The site on HPr, a phosphocarrier protein from Mycoplasmataceae, posed a problem of mixed chemistry. It was largely helical surface, with small hydrophobic side chains set among amides and charges. A binder covering such a patch has to replace the water it strips from the polar groups while fitting closely against the nonpolar ones.

Target sequence: MKKINVTIIDPVGLHARPASVVVQAANEFESDITIKNGSHEGNLKSIMNVMAMQISEGTNIDIIANGSDEEKAIEKLNEVLKTNKLI

Starting nanobody: QVQLVESGGGLVQAGGSLRLSCAASGRTAGIAAMGWFRQAPGKEREFVAAISTSDGSTYYADSVKGRFTISRDNAKNTVYLQMNSLKPEDTAVYYCAALFAEGLDVSDVEFYLYWGQGTQVTVSS

Computed backbone of the complex, before any changes:
Amino acid sequence: MKKINVTIIDPVGLHARPASVVVQAANEFESDITIKNGSHEGNLKSIMNVMAMQISEGTNIDIIANGSDEEKAIEKLNEVLKTNKLI
Amino acid sequence: QVQLVESGGGLVQAGGSLRLSCAASGRTAGIAAMGWFRQAPGKEREFVAAISTSDGSTYYADSVKGRFTISRDNAKNTVYLQMNSLKPEDTAVYYCAALFAEGLDVSDVEFYLYWGQGTQVTVSS
Repeated sequence: MKKINVTIIDPVGLHARPASVVVQAANEFESDITIKNGSHEGNLKSIMNVMAMQISEGTNIDIIANGSDEEKAIEKLNEVLKTNKLI
Repeated sequence: QVQLVESGGGLVQAGGSLRLSCAASGRTAGIAAMGWFRQAPGKEREFVAAISTSDGSTYYADSVKGRFTISRDNAKNTVYLQMNSLKPEDTAVYYCAALFAEGLDVSDVEFYLYWGQGTQVTVSS
């Protein structure tokens, strides 16, 4: 299991376009990948789950990968989040 | 990670037919849809057709409906575009693309993050 904790800095939050990039990146990996926002958590591989979480600017989230490629998954997701200025 | 390779392009007379292939290789398990887009000189890349890998649903641009058919080889991540009744207006570079999430608009070029190199289709009058 590998985990990162980050804070969303995009003024609109994790909205549809950047959410789709993050979700598609997650789907490249075999690991189970979870996004947590306090008491809410969901599958980071599902665009519907991520949009339903309504993640806004300033939200602190955990991204948790569990599987054979968990380290590469976390590394890629951190890169994608930074590249898209979400963190 | 994922590689898309198109083949089957070429020169054909108007009214003729061509069949394009796109083979996906590498990390393909997460592919939710595969699509064909085309770009004519001086134009933006436009949607042609797509197929969902989960339920086999097919989608077509209005300009190709009834003439083009997209299909998928269930045993391999390979899609085909059968192009019949070709017109000079179909002349373009045809690109294969892949989507890695369900629930996205399969006709929207901006959601596709994975692209092939393209194959030229030229339809002479």

All structures and outcomes here were computed, and none came from an experiment. Numbering runs sequentially along each chain, without an antibody scheme.

The starting nanobody bound in the model mainly through CDR3. Its F100 made backbone hydrogen bonds to target Q24 and N27, while L104, F111 and L113 covered target S20, V21 and Q24, and Y114 hydrogen-bonded to target E28. In CDR1, R27 rested on target F29. Every change below was in the binder, and the parent was always the best design up to that point.

## Mutant 1

Next to the starting design, A29S+F100L was predicted to bind better. Leucine at CDR3 position 100 kept the backbone hydrogen bonds and packing with target Q24 and N27 and also reached E28, although binder L104 slipped off Q24. Position 29 in CDR1 made no lasting contact either way. Leucine was therefore the likelier contributor, but it was not tested alone. Both changes were carried forward.

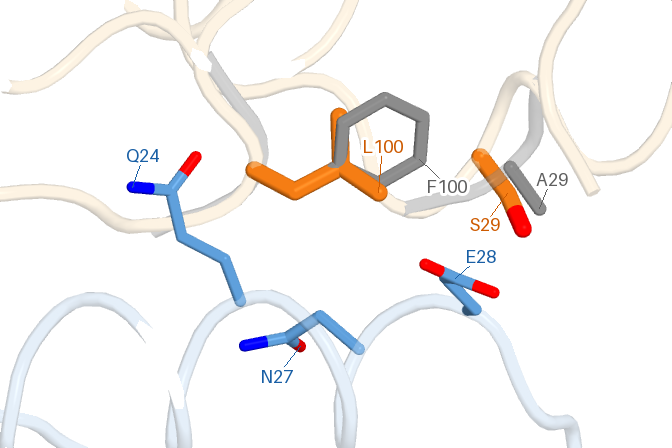
F100L and A29S are shown with old side chains in gray, new ones in orange, and target Q24, N27 and E28 in blue. Only one of the repeated predictions is pictured each time, with dashes for its possible hydrogen bonds; a bond that most other predictions lack is treated as absent in the text.

## Mutant 2

The prediction for R27K+A32H+L99I was favorable. In CDR1, lysine preserved the arginine's packing on target E28, F29 and E30 and added a hydrogen bond to the backbone of target N27, a natural partner for its amino group. H32 only grazed target N27, and I99, like the leucine, only grazed Q24. Binder Y114 also settled against Q24. This became the parent, with the credit undivided among the three changes.

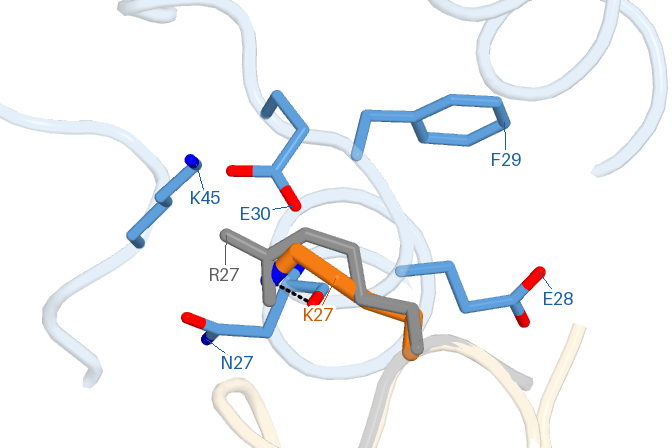
R27K is shown with target N27, E28, F29 and E30.

## Mutant 3

Compared with the parent, A98G+L100A+F111L showed a large loss of predicted affinity. No reliable pose emerged. In the parent, A98 had only brushed target Q24, but L100 had covered Q24, N27 and E28, and F111 had lain against S20. Shrinking two contact side chains while loosening the base of CDR3 with glycine may have removed too much support.

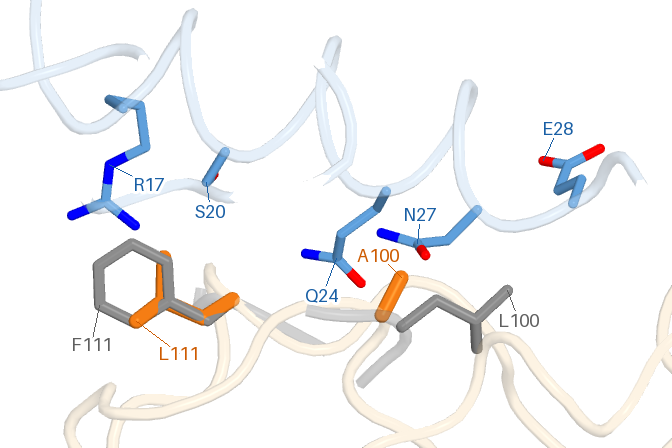
L100A and F111L, laid onto the parent's pose, are shown with target S20, Q24, N27 and E28.

## Mutant 4

With L100R+Y114F, modelled association was strongly disfavored. Arginine kept the leucine's contacts and added a salt bridge to target E28, but phenylalanine, lacking the hydroxyl, lost the hydrogen bond and packing there. CDR1 contacts shifted too: binder S29 bonded to the backbone of target E28, while K27 lost its hydrogen bond and its hold on target F29 and E30. The new charge pair evidently did not compensate.

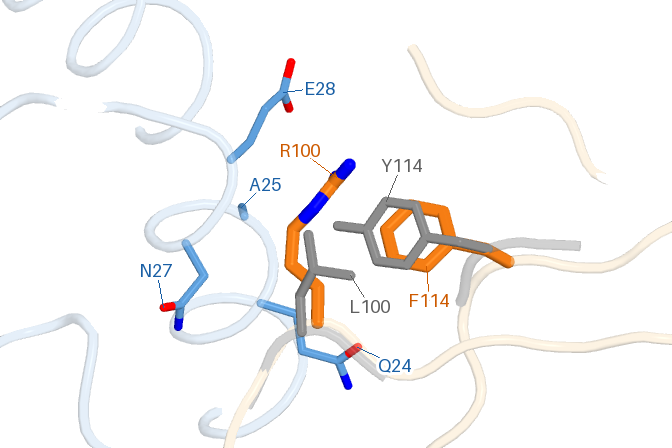
L100R and Y114F are shown with target Q24, N27 and E28.

## Mutant 5

H32F+I99L+L113G was predicted to bind far worse than the parent. Positions 32 and 99 remained marginal contacts. Glycine, however, removed the leucine that had covered target V21 and Q24, probably leaving a hydrophobic spot bare. Binder Y114 also lost its packing on Q24, and K27 left target F29.

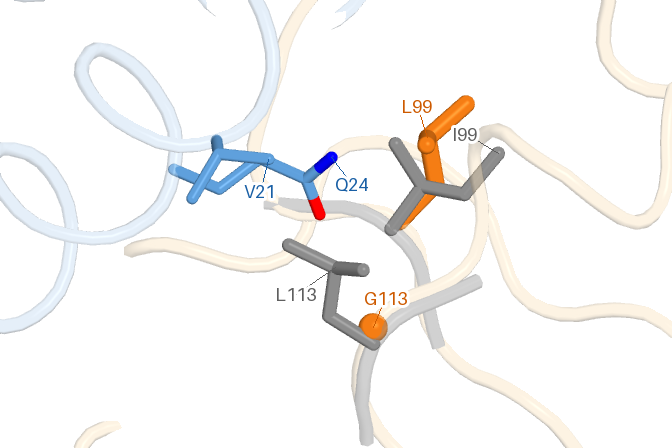
L113G and I99L are shown with target V21 and Q24.

## Mutant 6

The computed verdict on K27Y+A98T+L100Q was strongly unfavorable. The complex could not be placed with confidence, so the new contacts were unknown. The mutant gave up the lysine that had bonded to target N27, made position 100 polar and put a branched residue at 98. Any of these could have mattered.

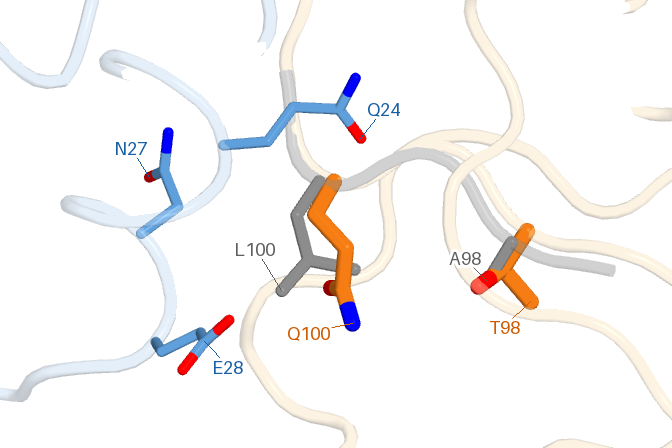
L100Q and A98T are shown with target Q24, N27 and E28.

## Mutant 7

Relative to the parent, G30A+A98L+A101M lost much of its predicted affinity. Yet binder A30 now packed against target N27, and M101 spread over S20, V23, Q24 and I47, where alanine had made only glancing contacts. L98 stayed peripheral, and Y114 lost its packing on Q24. The contacts did not explain so large a drop, though the added bulk may have strained the loops.

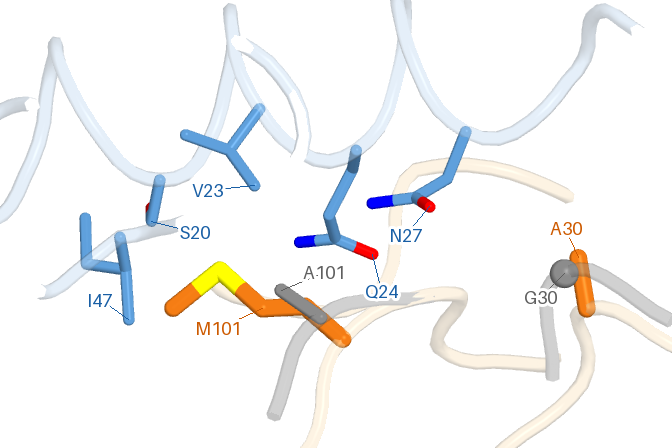
A101M and G30A are shown with target S20, V23, Q24, N27 and I47.

## Mutant 8

For A98S+I99V, predicted association fell far below the parent's. No dependable pose was found, although both original residues had merely skimmed target Q24. With such small changes and so little contact to lose, an effect on how the start of CDR3 sat seemed plausible.

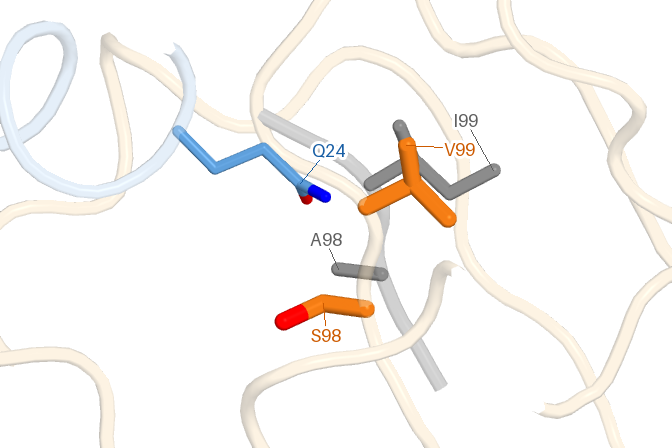
A98S and I99V are shown with target Q24.

## Mutant 9

Beside the parent, E102V+E110W+Y114Q was expected to bind much more weakly. Tryptophan packed on target R17, which the glutamate had hardly touched, and binder D108 gained a salt bridge to that arginine. Position 102 stayed at the fringe of target I47. Glutamine still hydrogen-bonded to target E28 but lost the ring's packing on Q24 and E28, hinting that the hydrogen bond alone was insufficient.

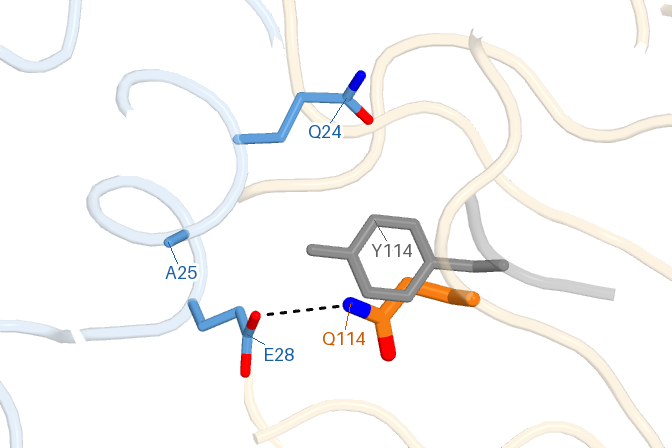
Y114Q is shown with target Q24, A25 and E28.

## Mutant 10

E102M+F111L came out as strongly unfavorable in the prediction. Methionine, like glutamate, scarcely reached target I47. Leucine at 111 kept the backbone hydrogen bond to target Q24 but no longer lay against S20. A broad ring may cover that small serine better, although removing the charge at 102 could also have contributed.

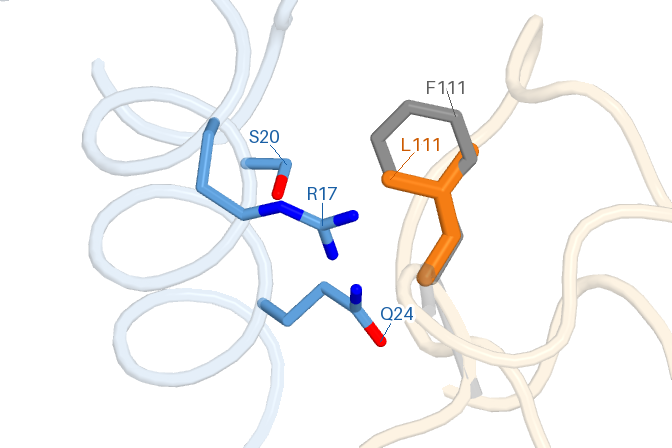
F111L is shown with target R17, S20 and Q24.

## Mutant 11

Against the parent, L100F+E102M+Y114F showed a steep drop in computed affinity. There was no trustworthy pose to inspect. Phenylalanine at 100 had docked in the starting design, so the ring was not forbidden there in itself. Here it came with loss of the charge at 102 and of the hydroxyl that had bonded to target E28.

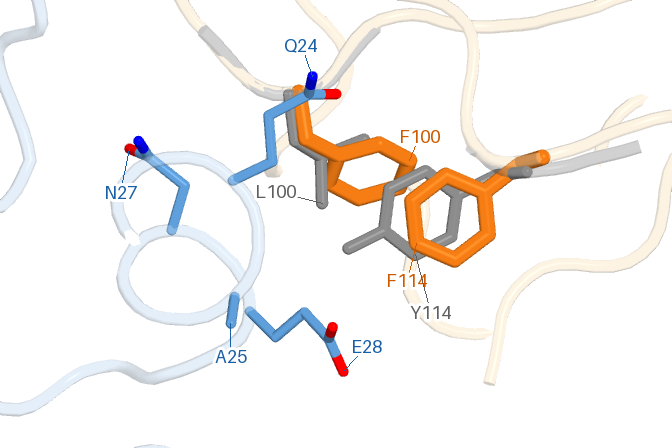
L100F and Y114F are shown with target Q24, N27 and E28.

## Mutant 12

With K27L+L100F+L113R, association was predicted to be heavily disfavored. The pose was again uncertain. Leucine at 27 could not supply the lysine's side-chain hydrogen bond, and arginine put a charge where leucine had covered target V21. Both were plausible costs, inseparable from the reversion at 100.

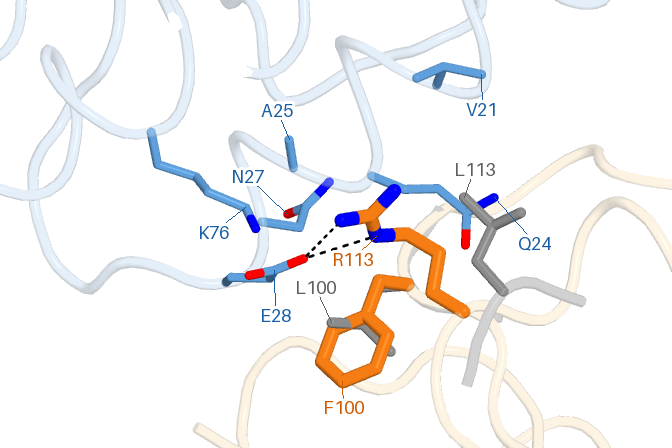
L100F and L113R are shown with target V21, Q24, N27 and E28.

## Mutant 13

G30Y+L113V was modelled as binding far worse than the parent, and gave no convincing pose. Binder G30 had sat at the edge of target N27, where a tyrosine might have been crowded. Valine kept position 113 hydrophobic but may have been too short to span target V21 and Q24.

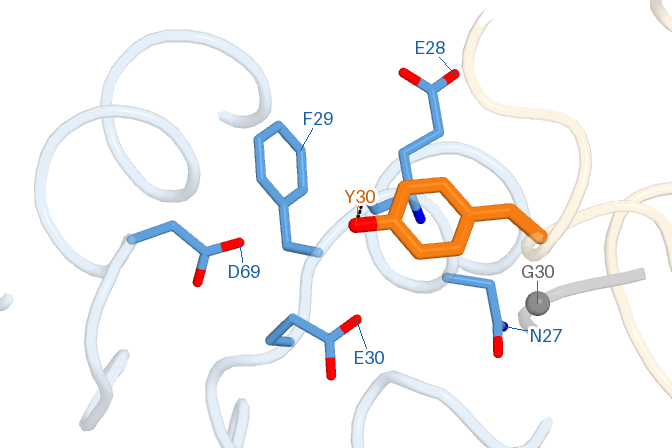
G30Y is shown with target N27, E28, F29 and E30.

## Mutant 14

The prediction for A33S+G103D+V109I was favorable. Aspartate at CDR3 position 103 packed against target M48, where glycine had made no lasting contact, while binder K27 lost its packing on target F29. Positions 33 and 109 stayed off the target. The gain may have come from the wider footprint or from better-shaped loops, as no change was isolated. All three passed into the new parent.

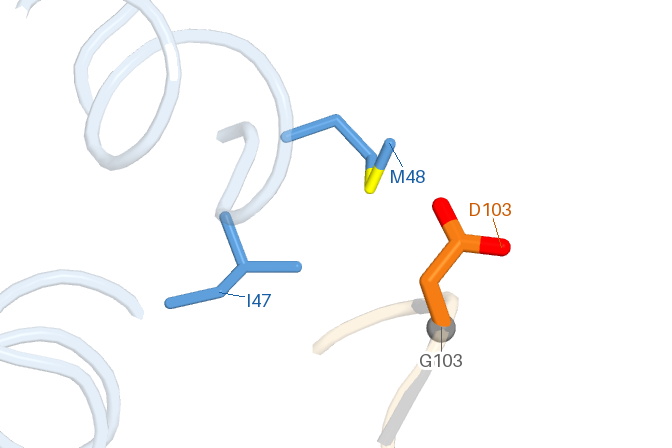
G103D is shown with target I47 and M48.

## Mutant 15

Compared with the new parent, S29N+L100I+Y114S suffered a large loss of predicted affinity. Isoleucine kept the backbone hydrogen bond to target Q24 and packing on N27, but lost the leucine's other contacts. Serine surrendered everything the tyrosine had done, which by now included a hydrogen bond to the Q24 backbone. Binder N29 lost a faint touch on target E30, and L104's return to Q24 apparently made up little.

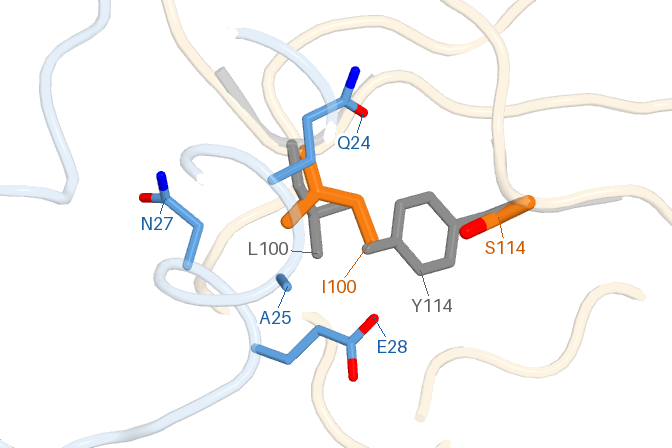
L100I and Y114S are shown with target Q24, N27 and E28.

## Mutant 16

For I99L+L100Y+Y114F, computed association was much weaker than the parent's. Positions 99 and 100 kept their contacts, and binder S29 gained a hydrogen bond to target E30. Phenylalanine at 114 still leaned on target E28 but lost both hydrogen bonds and the packing on Q24, making the missing hydroxyl the leading suspect.

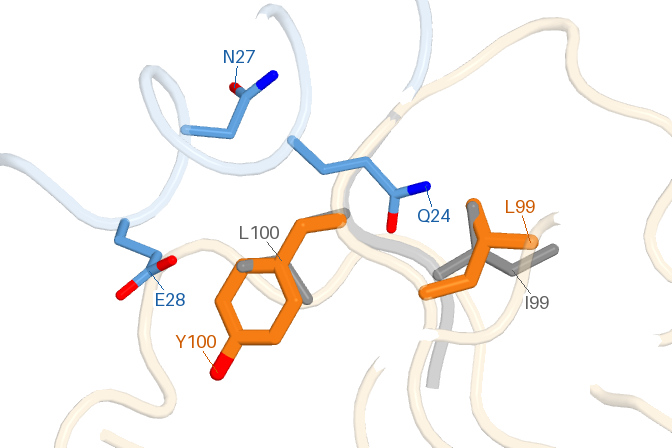
L100Y and I99L are shown with target Q24, N27 and E28.

## Mutant 17

T28A+G30K+M34V was predicted to bind about as well as the parent. Binder K30 packed on target E28 and formed a salt bridge with target E30, while positions 28 and 34 stayed clear. Binder L104 gained packing on Q24 as Y114 lost it. An exposed salt bridge often barely repays its desolvation, which may explain the tie. The parent was retained.

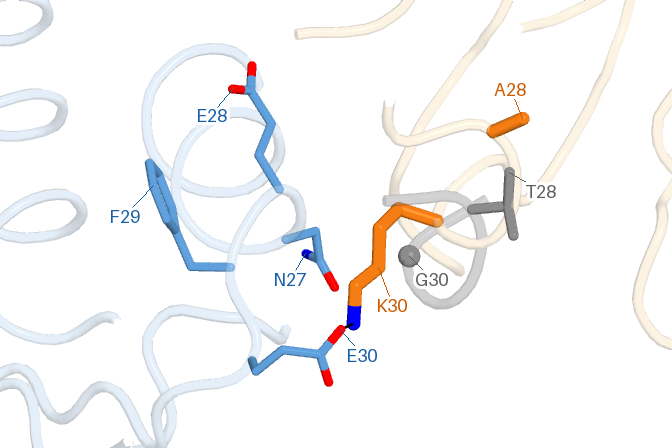
G30K and T28A are shown with target N27, E28, F29 and E30.

## The resulting design

The best design was mutant 14, carrying R27K+A29S+A32H+A33S+L99I+F100L+G103D+V109I. It was predicted to bind far better than the start, with a confidently modelled interface.

Final nanobody: QVQLVESGGGLVQAGGSLRLSCAASGKTSGIHSMGWFRQAPGKEREFVAAISTSDGSTYYADSVKGRFTISRDNAKNTVYLQMNSLKPEDTAVYYCAAILAEDLDVSDIEFYLYWGQGTQVTVSS

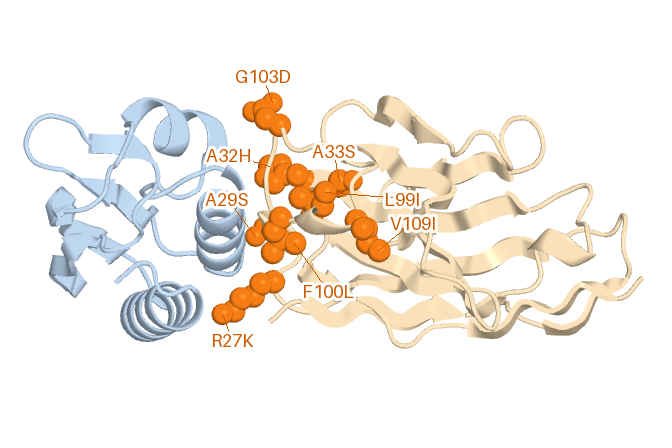
The whole final complex is shown with the target in pale blue, the binder in pale orange and the changed side chains as orange spheres.

## What the target wanted

The predictions favored a CDR3 gathered around target Q24, with backbone hydrogen bonds from binder positions 100 and 111. Leucine suited 100, across target Q24, N27 and E28. Phenylalanine suited 111, over S20 alongside L104, and leucine suited 113, over V21. Position 114 appeared to need tyrosine, whose ring packed while its hydroxyl was available for hydrogen bonding.

At the edges, the favored design set binder K27 against target E28, D103 against M48, and D108 and E110 beside R17, with D108 forming a salt bridge.

The predictions argued against shrinking or charging 113, losing the ring at 111, or replacing Y114 or L100. Every mutant that altered A98 also fared badly, despite its slight contact. Extra bulk or a new salt bridge was no guarantee of improvement. Because changes always came in groups, these preferences remained inferences from the pattern across mutants.